User: What is the target?

Expert: It is an actinomycete protein containing the putative catalytic core domain of a MazG NTP pyrophosphohydrolase.

User: Here are the sequences.

Target: MTTPDHWTTIRGLVAWLDQQNGRSQQEITLRLLKLTEEAGEVAQAWIGTTGQNPRKGITHTTTDVADELVDVIVTASVALASLVTDPGAHLDTAVARIAARPRTP

Starting nanobody: DVQLVESGGGLVQPGGSLRLSCAASGRTFRTAAMGWFRQAPGKEREFVVAISSRRGANDAVSLEGRFTISRDNAKNTVYLQINSLRPEDTAVYYCASQHLLMGPISRNPSAYMYWGQGTLVTVSS

Computed backbone of the complex, before any changes:
Amino acid sequence: MTTPDHWTTIRGLVAWLDQQNGRSQQEITLRLLKLTEEAGEVAQAWIGTTGQNPRKGITHTTTDVADELVDVIVTASVALASLVTDPGAHLDTAVARIAARPRTP
Amino acid sequence: DVQLVESGGGLVQPGGSLRLSCAASGRTFRTAAMGWFRQAPGKEREFVVAISSRRGANDAVSLEGRFTISRDNAKNTVYLQINSLRPEDTAVYYCASQHLLMGPISRNPSAYMYWGQGTLVTVSS
Repeated sequence: MTTPDHWTTIRGLVAWLDQQNGRSQQEITLRLLKLTEEAGEVAQAWIGTTGQNPRKGITHTTTDVADELVDVIVTASVALASLVTDPGAHLDTAVARIAARPRTP
Repeated sequence: DVQLVESGGGLVQPGGSLRLSCAASGRTFRTAAMGWFRQAPGKEREFVVAISSRRGANDAVSLEGRFTISRDNAKNTVYLQINSLRPEDTAVYYCASQHLLMGPISRNPSAYMYWGQGTLVTVSS
């Protein structure tokens, strides 16, 4: 059984969201704001692994943090795919540019 | 792939109670909410109750107070408690999962991406 690649899956998710919610400027804004929420969940999960809040103790594992990071990646991917035609190419180009940046001696 | 498996359906007397379970399993995908819908013969699926899947959230939306939902995050399972059962509660009850990218908990079946096979609840008259 073959698994669809990341961007094929993300395009499917965007298509479903478009069908459910449309593609108004307000909807696109909400997709971007969802990313802020997911970043907050990463922070919350990490605090939960350290026991920083002594009333609560340790409430999370590093697997929980990883799951929240995956949510960030998926949410960002959907937002990018909502804004550009070829999000995979957009990402690959940007990463290649970062990797190729000259180093100043 | 999220897989949802309902259990707990059966034949009950009017005025009784029943607890349905929905166990979720599958790969890495996360959900915003899990909930229950029901479908009586010849009718459209009807929203019953849903609860947020996010940690620390206590949001639940219910059709009426006779339906309550609870969640066991360790087992990735939600429960539907149906109290004061009536003959009109007879239906196939479906567990469903709302995608994490959807906004607030929705009562619309179209907002739910994954569905179980259903469990039959029959309330005798």

What is the site like?

Expert: It is helical, with nonpolar, polar and charged side chains drawn from target residues 13 to 41 and 67 to 78. Numbering is sequential along each chain, without an antibody scheme. All structures and binding outcomes here are computational predictions, and none has been measured.

User: Each trial is compared with the baseline, the best design so far. What do the nanobody replacements F29->Y, R54->E, Y112->H and M113->W do?

Expert: Predicted binding is weaker. They span all three CDR loops, but neither this variant nor the starting design docks reliably, so contacts cannot explain the loss.

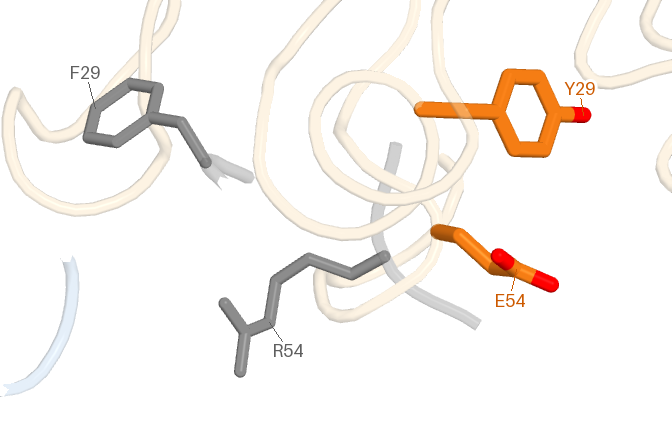
R54->E and F29->Y, with the old binder overlaid on the new pose and no target residue close enough to draw; close-ups show old side chains in gray, new ones in orange and target residues in blue. Dashes in these pictures mark polar contacts in a single prediction; the discussion ignores those that don't recur across predictions.

User: What about L100->P in CDR3?

Expert: Predicted binding is about the same, so the baseline stays. P100 makes a backbone hydrogen bond to target K34, though without an evident overall gain.

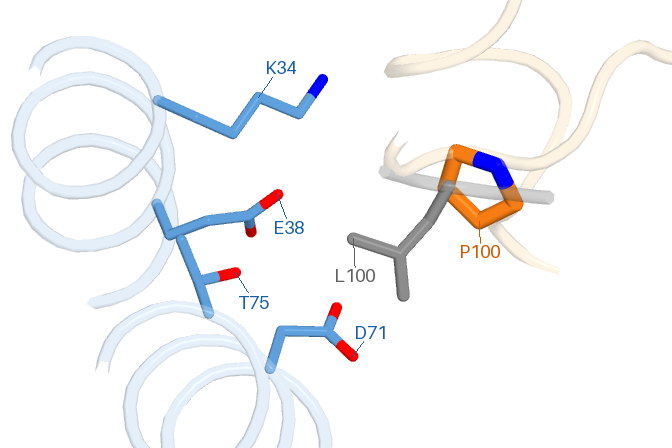
L100->P with target K34, E38, D71 and T75.

User: And M102->A with Y112->N?

Expert: The pair gives weaker predicted binding. Both shrink CDR3 side chains and remove nonpolar surface, but the placement is too uncertain to say whether that is the cause.

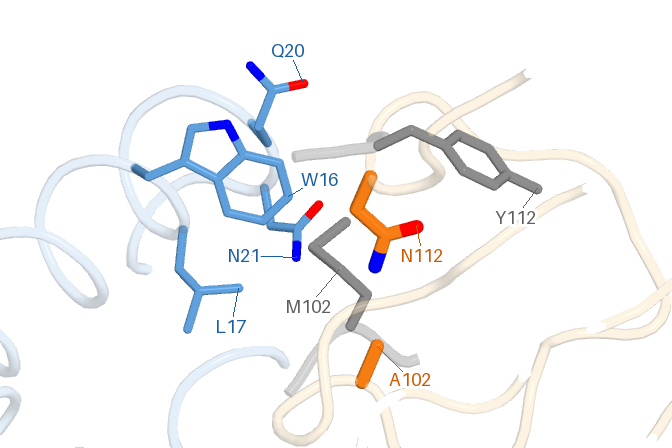
M102->A and Y112->N with target W16, L17, Q20 and N21.

User: How do L101->F, S110->W, A111->L and M113->L fare?

Expert: Predicted binding is weaker. CDR3 gains bulk overall, yet no dependable binding mode emerges to show which replacement matters.

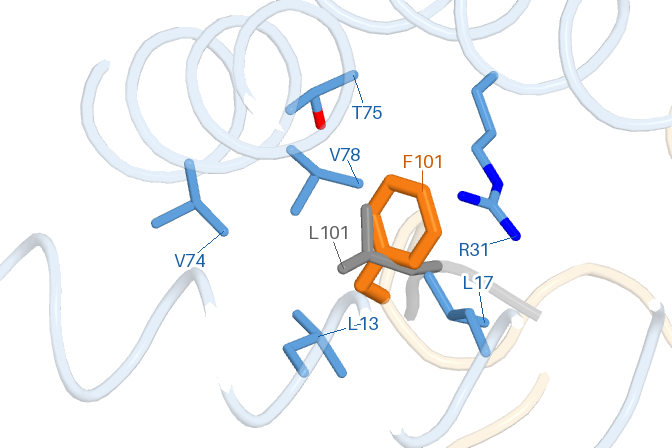
L101->F with target L13, L17, R31, V74, T75 and V78.

User: What happens with T31->S and L100->H?

Expert: Predicted binding is essentially unchanged. CDR1 loses a methyl group and CDR3 gains a polar ring, while the docking remains unresolved.

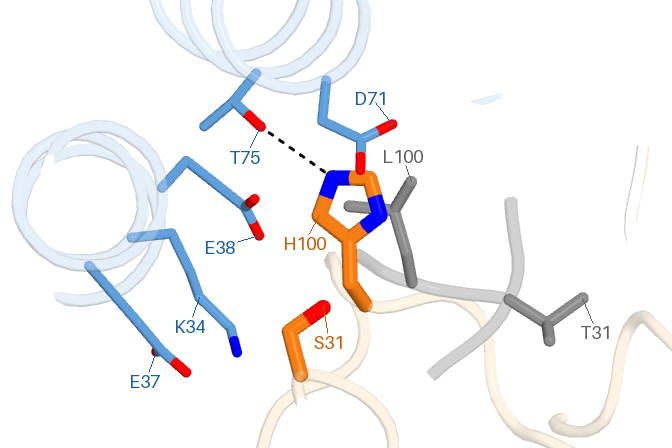
L100->H and T31->S with target K34, E37, E38, D71 and T75.

User: And F29->L with R54->N?

Expert: These leave predicted binding about level. They remove an aromatic ring from CDR1 and a positive charge from CDR2, with no trustworthy contacts to compare.

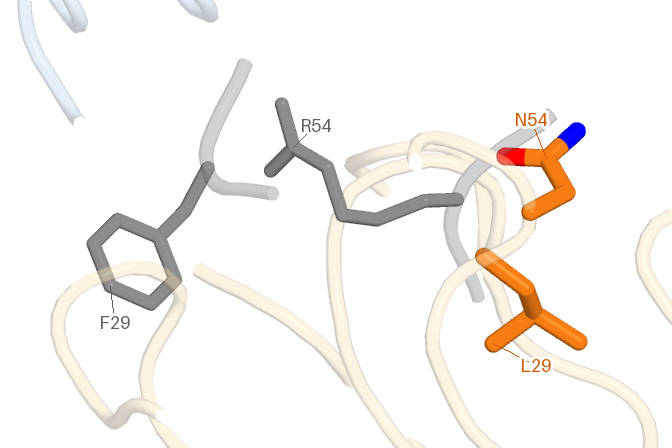
R54->N and F29->L, with the old binder overlaid on the new pose and no target residue near enough to show.

User: Suppose F29->L comes with Y112->L.

Expert: Then predicted binding is weaker, and the pose is still uncertain. Every variant replacing Y112 has lost ground, which hints that the tyrosine is useful, but it never changes alone. The starting design remains the baseline.

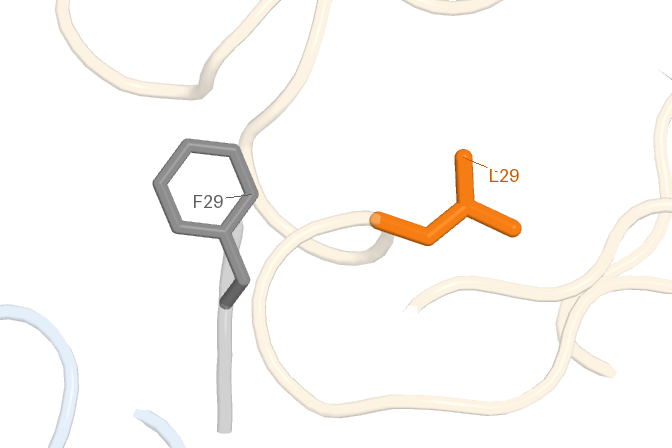
F29->L, with the old binder overlaid on the new pose and no target residue within drawing range.

User: What do T31->K and S53->R do?

Expert: Predicted binding is stronger, and both enter the baseline. The nanobody now has a well-defined pose. K31 in CDR1 forms salt bridges with target E38, E68 and D71, and also rests against D71. R53 in CDR2 pairs with target E37, E38 and E41, despite the like charge of target K34 nearby.

Threonine and serine are short and neutral, so long, positive side chains plausibly suit this acidic patch better. The trial cannot divide the credit between them.

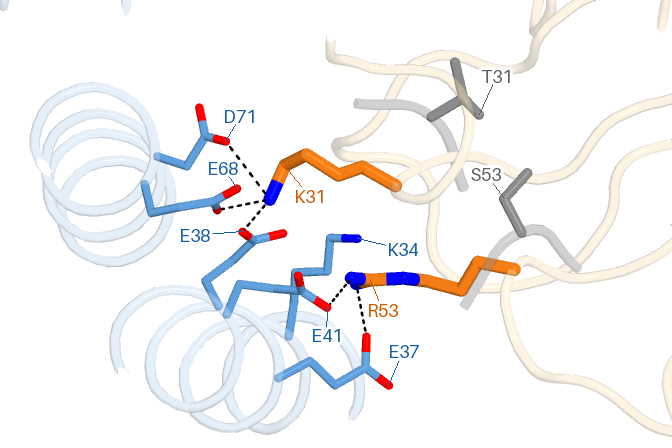
T31->K and S53->R with target K34, E37, E38, E41, E68 and D71, the old binder overlaid on the new pose.

User: What about M102->Y?

Expert: Predicted binding is much weaker. In the baseline, M102 in CDR3 lies against target W16, Q20 and N21; with tyrosine, the pose becomes unreliable. A flexible methionine probably molds to this surface in a way that a rigid ring cannot.

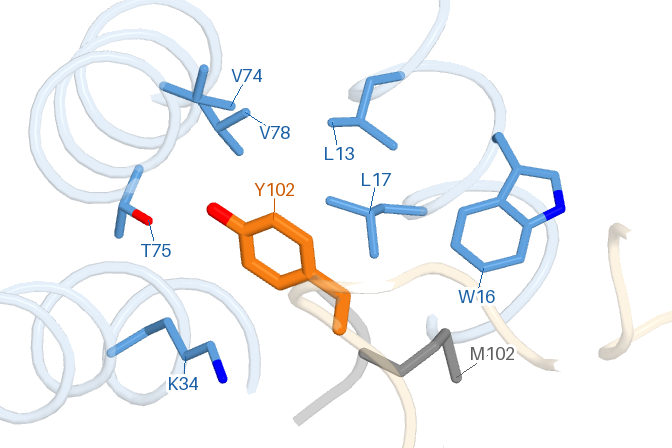
M102->Y with target L13, W16, L17, K34, V74, T75 and V78.

User: And K31->T with N58->D?

Expert: Weaker binding is predicted, and the defined pose is lost. Threonine cannot make the salt bridges from K31 to target E38, E68 and D71. N58 in CDR2 has no stable target contact, so losing the lysine is the likelier cause, though it is not isolated.

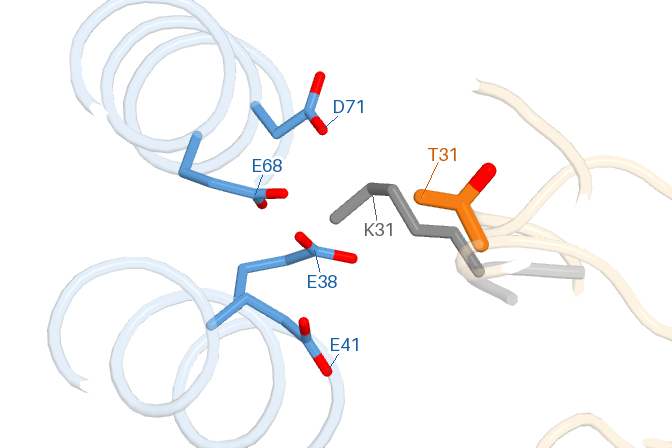
K31->T with target E38, E41, E68 and D71, the variant overlaid on the earlier pose.

User: How do K31->Q, R54->Y, H99->R and N108->H fare?

Expert: Predicted binding is far weaker, with no reliable docking. Glutamine removes the charge K31 offers the acidic patch. The other replacements alter H99, which sits against target W16, and R54 and N108, which only graze target E37 and Q20 respectively. The result fits a need for charge at binder position 31, but any of them could contribute.

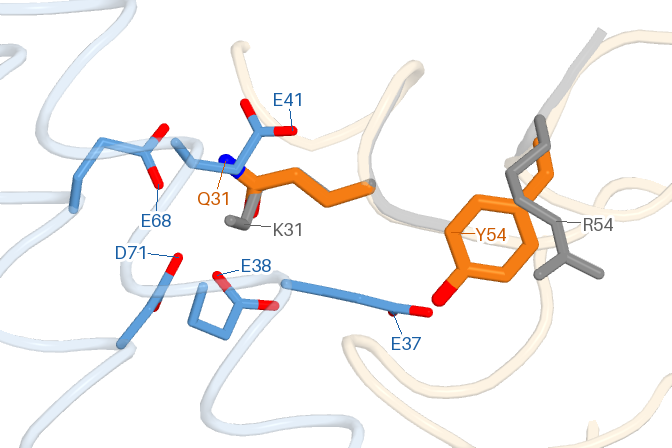
K31->Q and R54->Y with target E37, E38, E41, E68 and D71, the variant overlaid on the earlier pose.

User: What about R30->G with L101->F?

Expert: Predicted binding is weaker, and the placement again turns uncertain. Glycine gives up the salt bridge from R30 in CDR1 to target E41. Phenylalanine enlarges L101, which nestles among target L13, L17 and V78. Either could be costly.

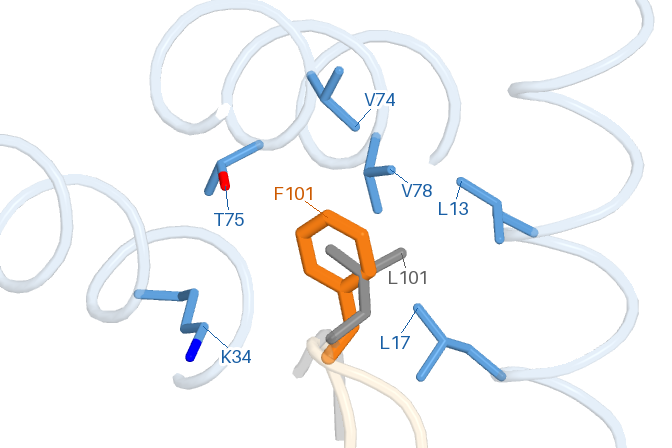
L101->F with target L13, L17, K34, V74, T75 and V78.

User: What does P104->R do?

Expert: It makes predicted binding stronger and joins the baseline. P104 in CDR3 only brushes target N21 and L30, whereas arginine settles against L30. Its long hydrocarbon stem may cover the leucine better, and removing proline may also free the loop's backbone.

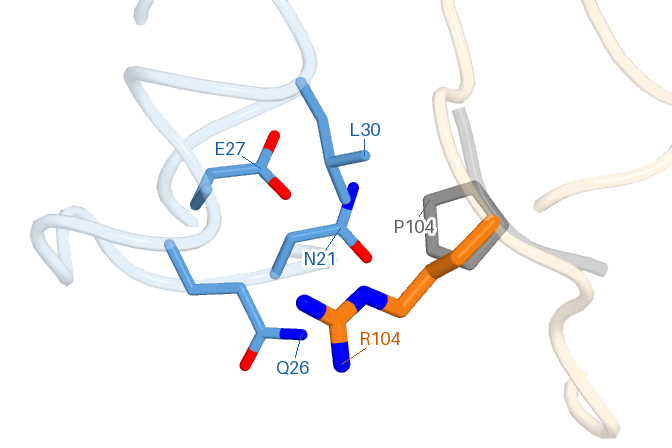
P104->R with target N21, Q26, E27 and L30.

User: And L101->F alone?

Expert: Predicted binding is much weaker. The ring keeps target L17 and V78 and reaches K34, V74 and T75, but loses L13. Elsewhere, binder R27 gains contact with target D67. Touching more residues need not mean a better fit: this hydrophobic patch seems to suit a branched leucine better than a broad, flat ring.

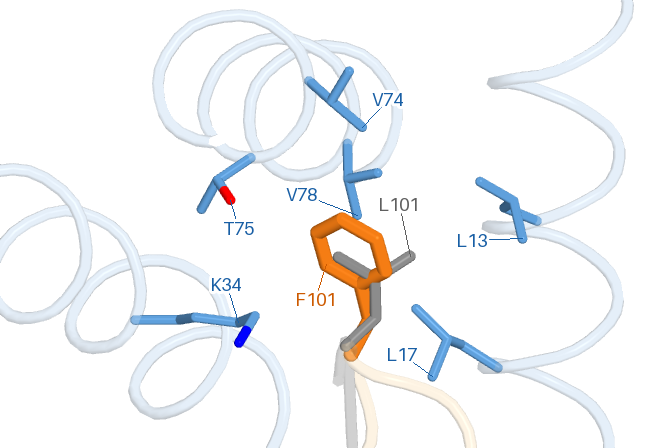
L101->F with target L13, L17, K34, V74, T75 and V78.

User: What happens with A32->S and G103->T?

Expert: Predicted binding is stronger, and both are carried forward. G103 in CDR3 only skims target L30. Threonine hydrogen bonds to target N21 and E27 and fits against target E27, L30 and R31. Binder L101 also gains target V74, and binder R104 gains N21.

With a hydroxyl and a methyl group, threonine suits this mixed surface. It is the likelier contributor, since position 32 in CDR1 makes no lasting target contact either way, but neither replacement is tried alone.

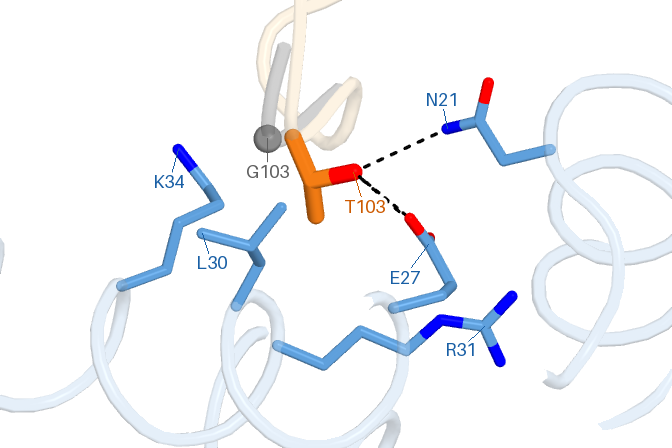
G103->T with target N21, E27, L30, R31 and K34.

User: And R53->Q with H99->Q?

Expert: Together they give weaker predicted binding. Q53 loses the arginine's salt bridges to target E38 and E41 and just grazes K34, while Q99 still touches target W16 as histidine does. The likely reading is that those salt bridges outweigh any repulsion from K34, although losing the histidine ring may also matter.

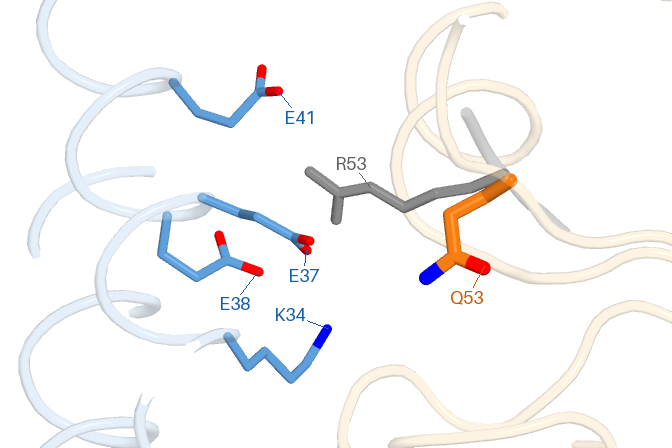
R53->Q with target K34, E37, E38 and E41.

User: What do A57->T, N58->D, L100->P and R104->K do?

Expert: Predicted binding is stronger, and all four enter the baseline. The contacts do not explain why. Positions 57 and 58 in CDR2 have no consistent target contact, and P100 keeps the leucine's backbone hydrogen bond to target K34. K104 stays against target N21 but lacks the salt bridge R104 has by now formed with target E27. Proline might stiffen CDR3 usefully, though it makes little difference alone in the starting design.

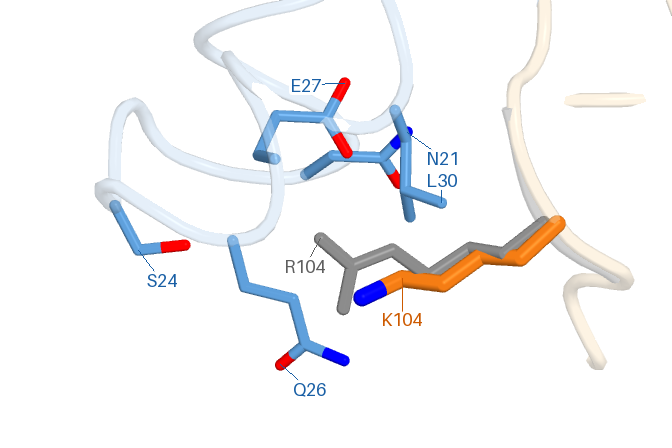
R104->K with target N21, S24, Q26, E27 and L30.

User: Which design is best overall?

Expert: The one from that last trial, with a confidently modelled interface and far stronger predicted binding than the start. It carries T31->K, A32->S, S53->R, A57->T, N58->D, L100->P, G103->T and P104->K.

Final nanobody: DVQLVESGGGLVQPGGSLRLSCAASGRTFRKSAMGWFRQAPGKEREFVVAISRRRGTDDAVSLEGRFTISRDNAKNTVYLQINSLRPEDTAVYYCASQHPLMTKISRNPSAYMYWGQGTLVTVSS

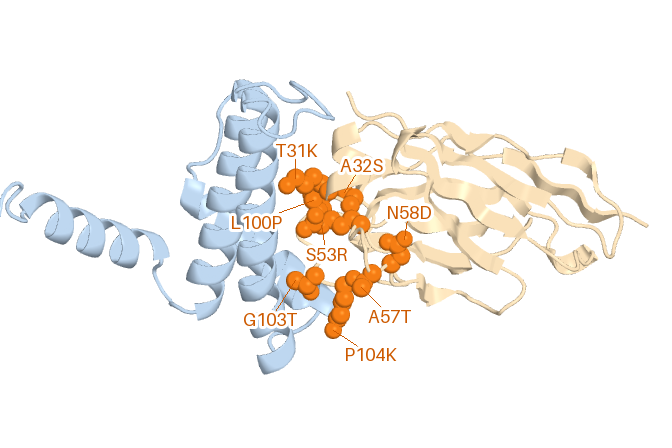
The final complex, with the target pale blue, the binder pale orange and side chains that differ from the start as orange spheres.

User: So what does this target want from a binder?

Expert: The predictions favor long, positive side chains in CDR1 and CDR2, facing target E37, E38, E41, E68 and D71. Binder K31 and R53 are central, with further salt bridges from R27, R30 and R54.

In CDR3, they favor well-fitted nonpolar side chains: leucine at 101 against target L13, L17, V74 and V78, and methionine at 102 against W16 and Q20. Binder H99 also rests on target W16. Around these, hydrogen bonds link binder T103 to target N21 and E27, binder S110 to Q20, and the backbone at binder position 100 to K34. A long, positive side chain at 104 appears preferable to proline.

The clearest things to avoid are phenylalanine at binder position 101 and tyrosine at 102, each of which greatly weakens predicted binding by itself. Neutral replacements at 30, 31 and 53 also look unfavorable, although that evidence comes from combined changes.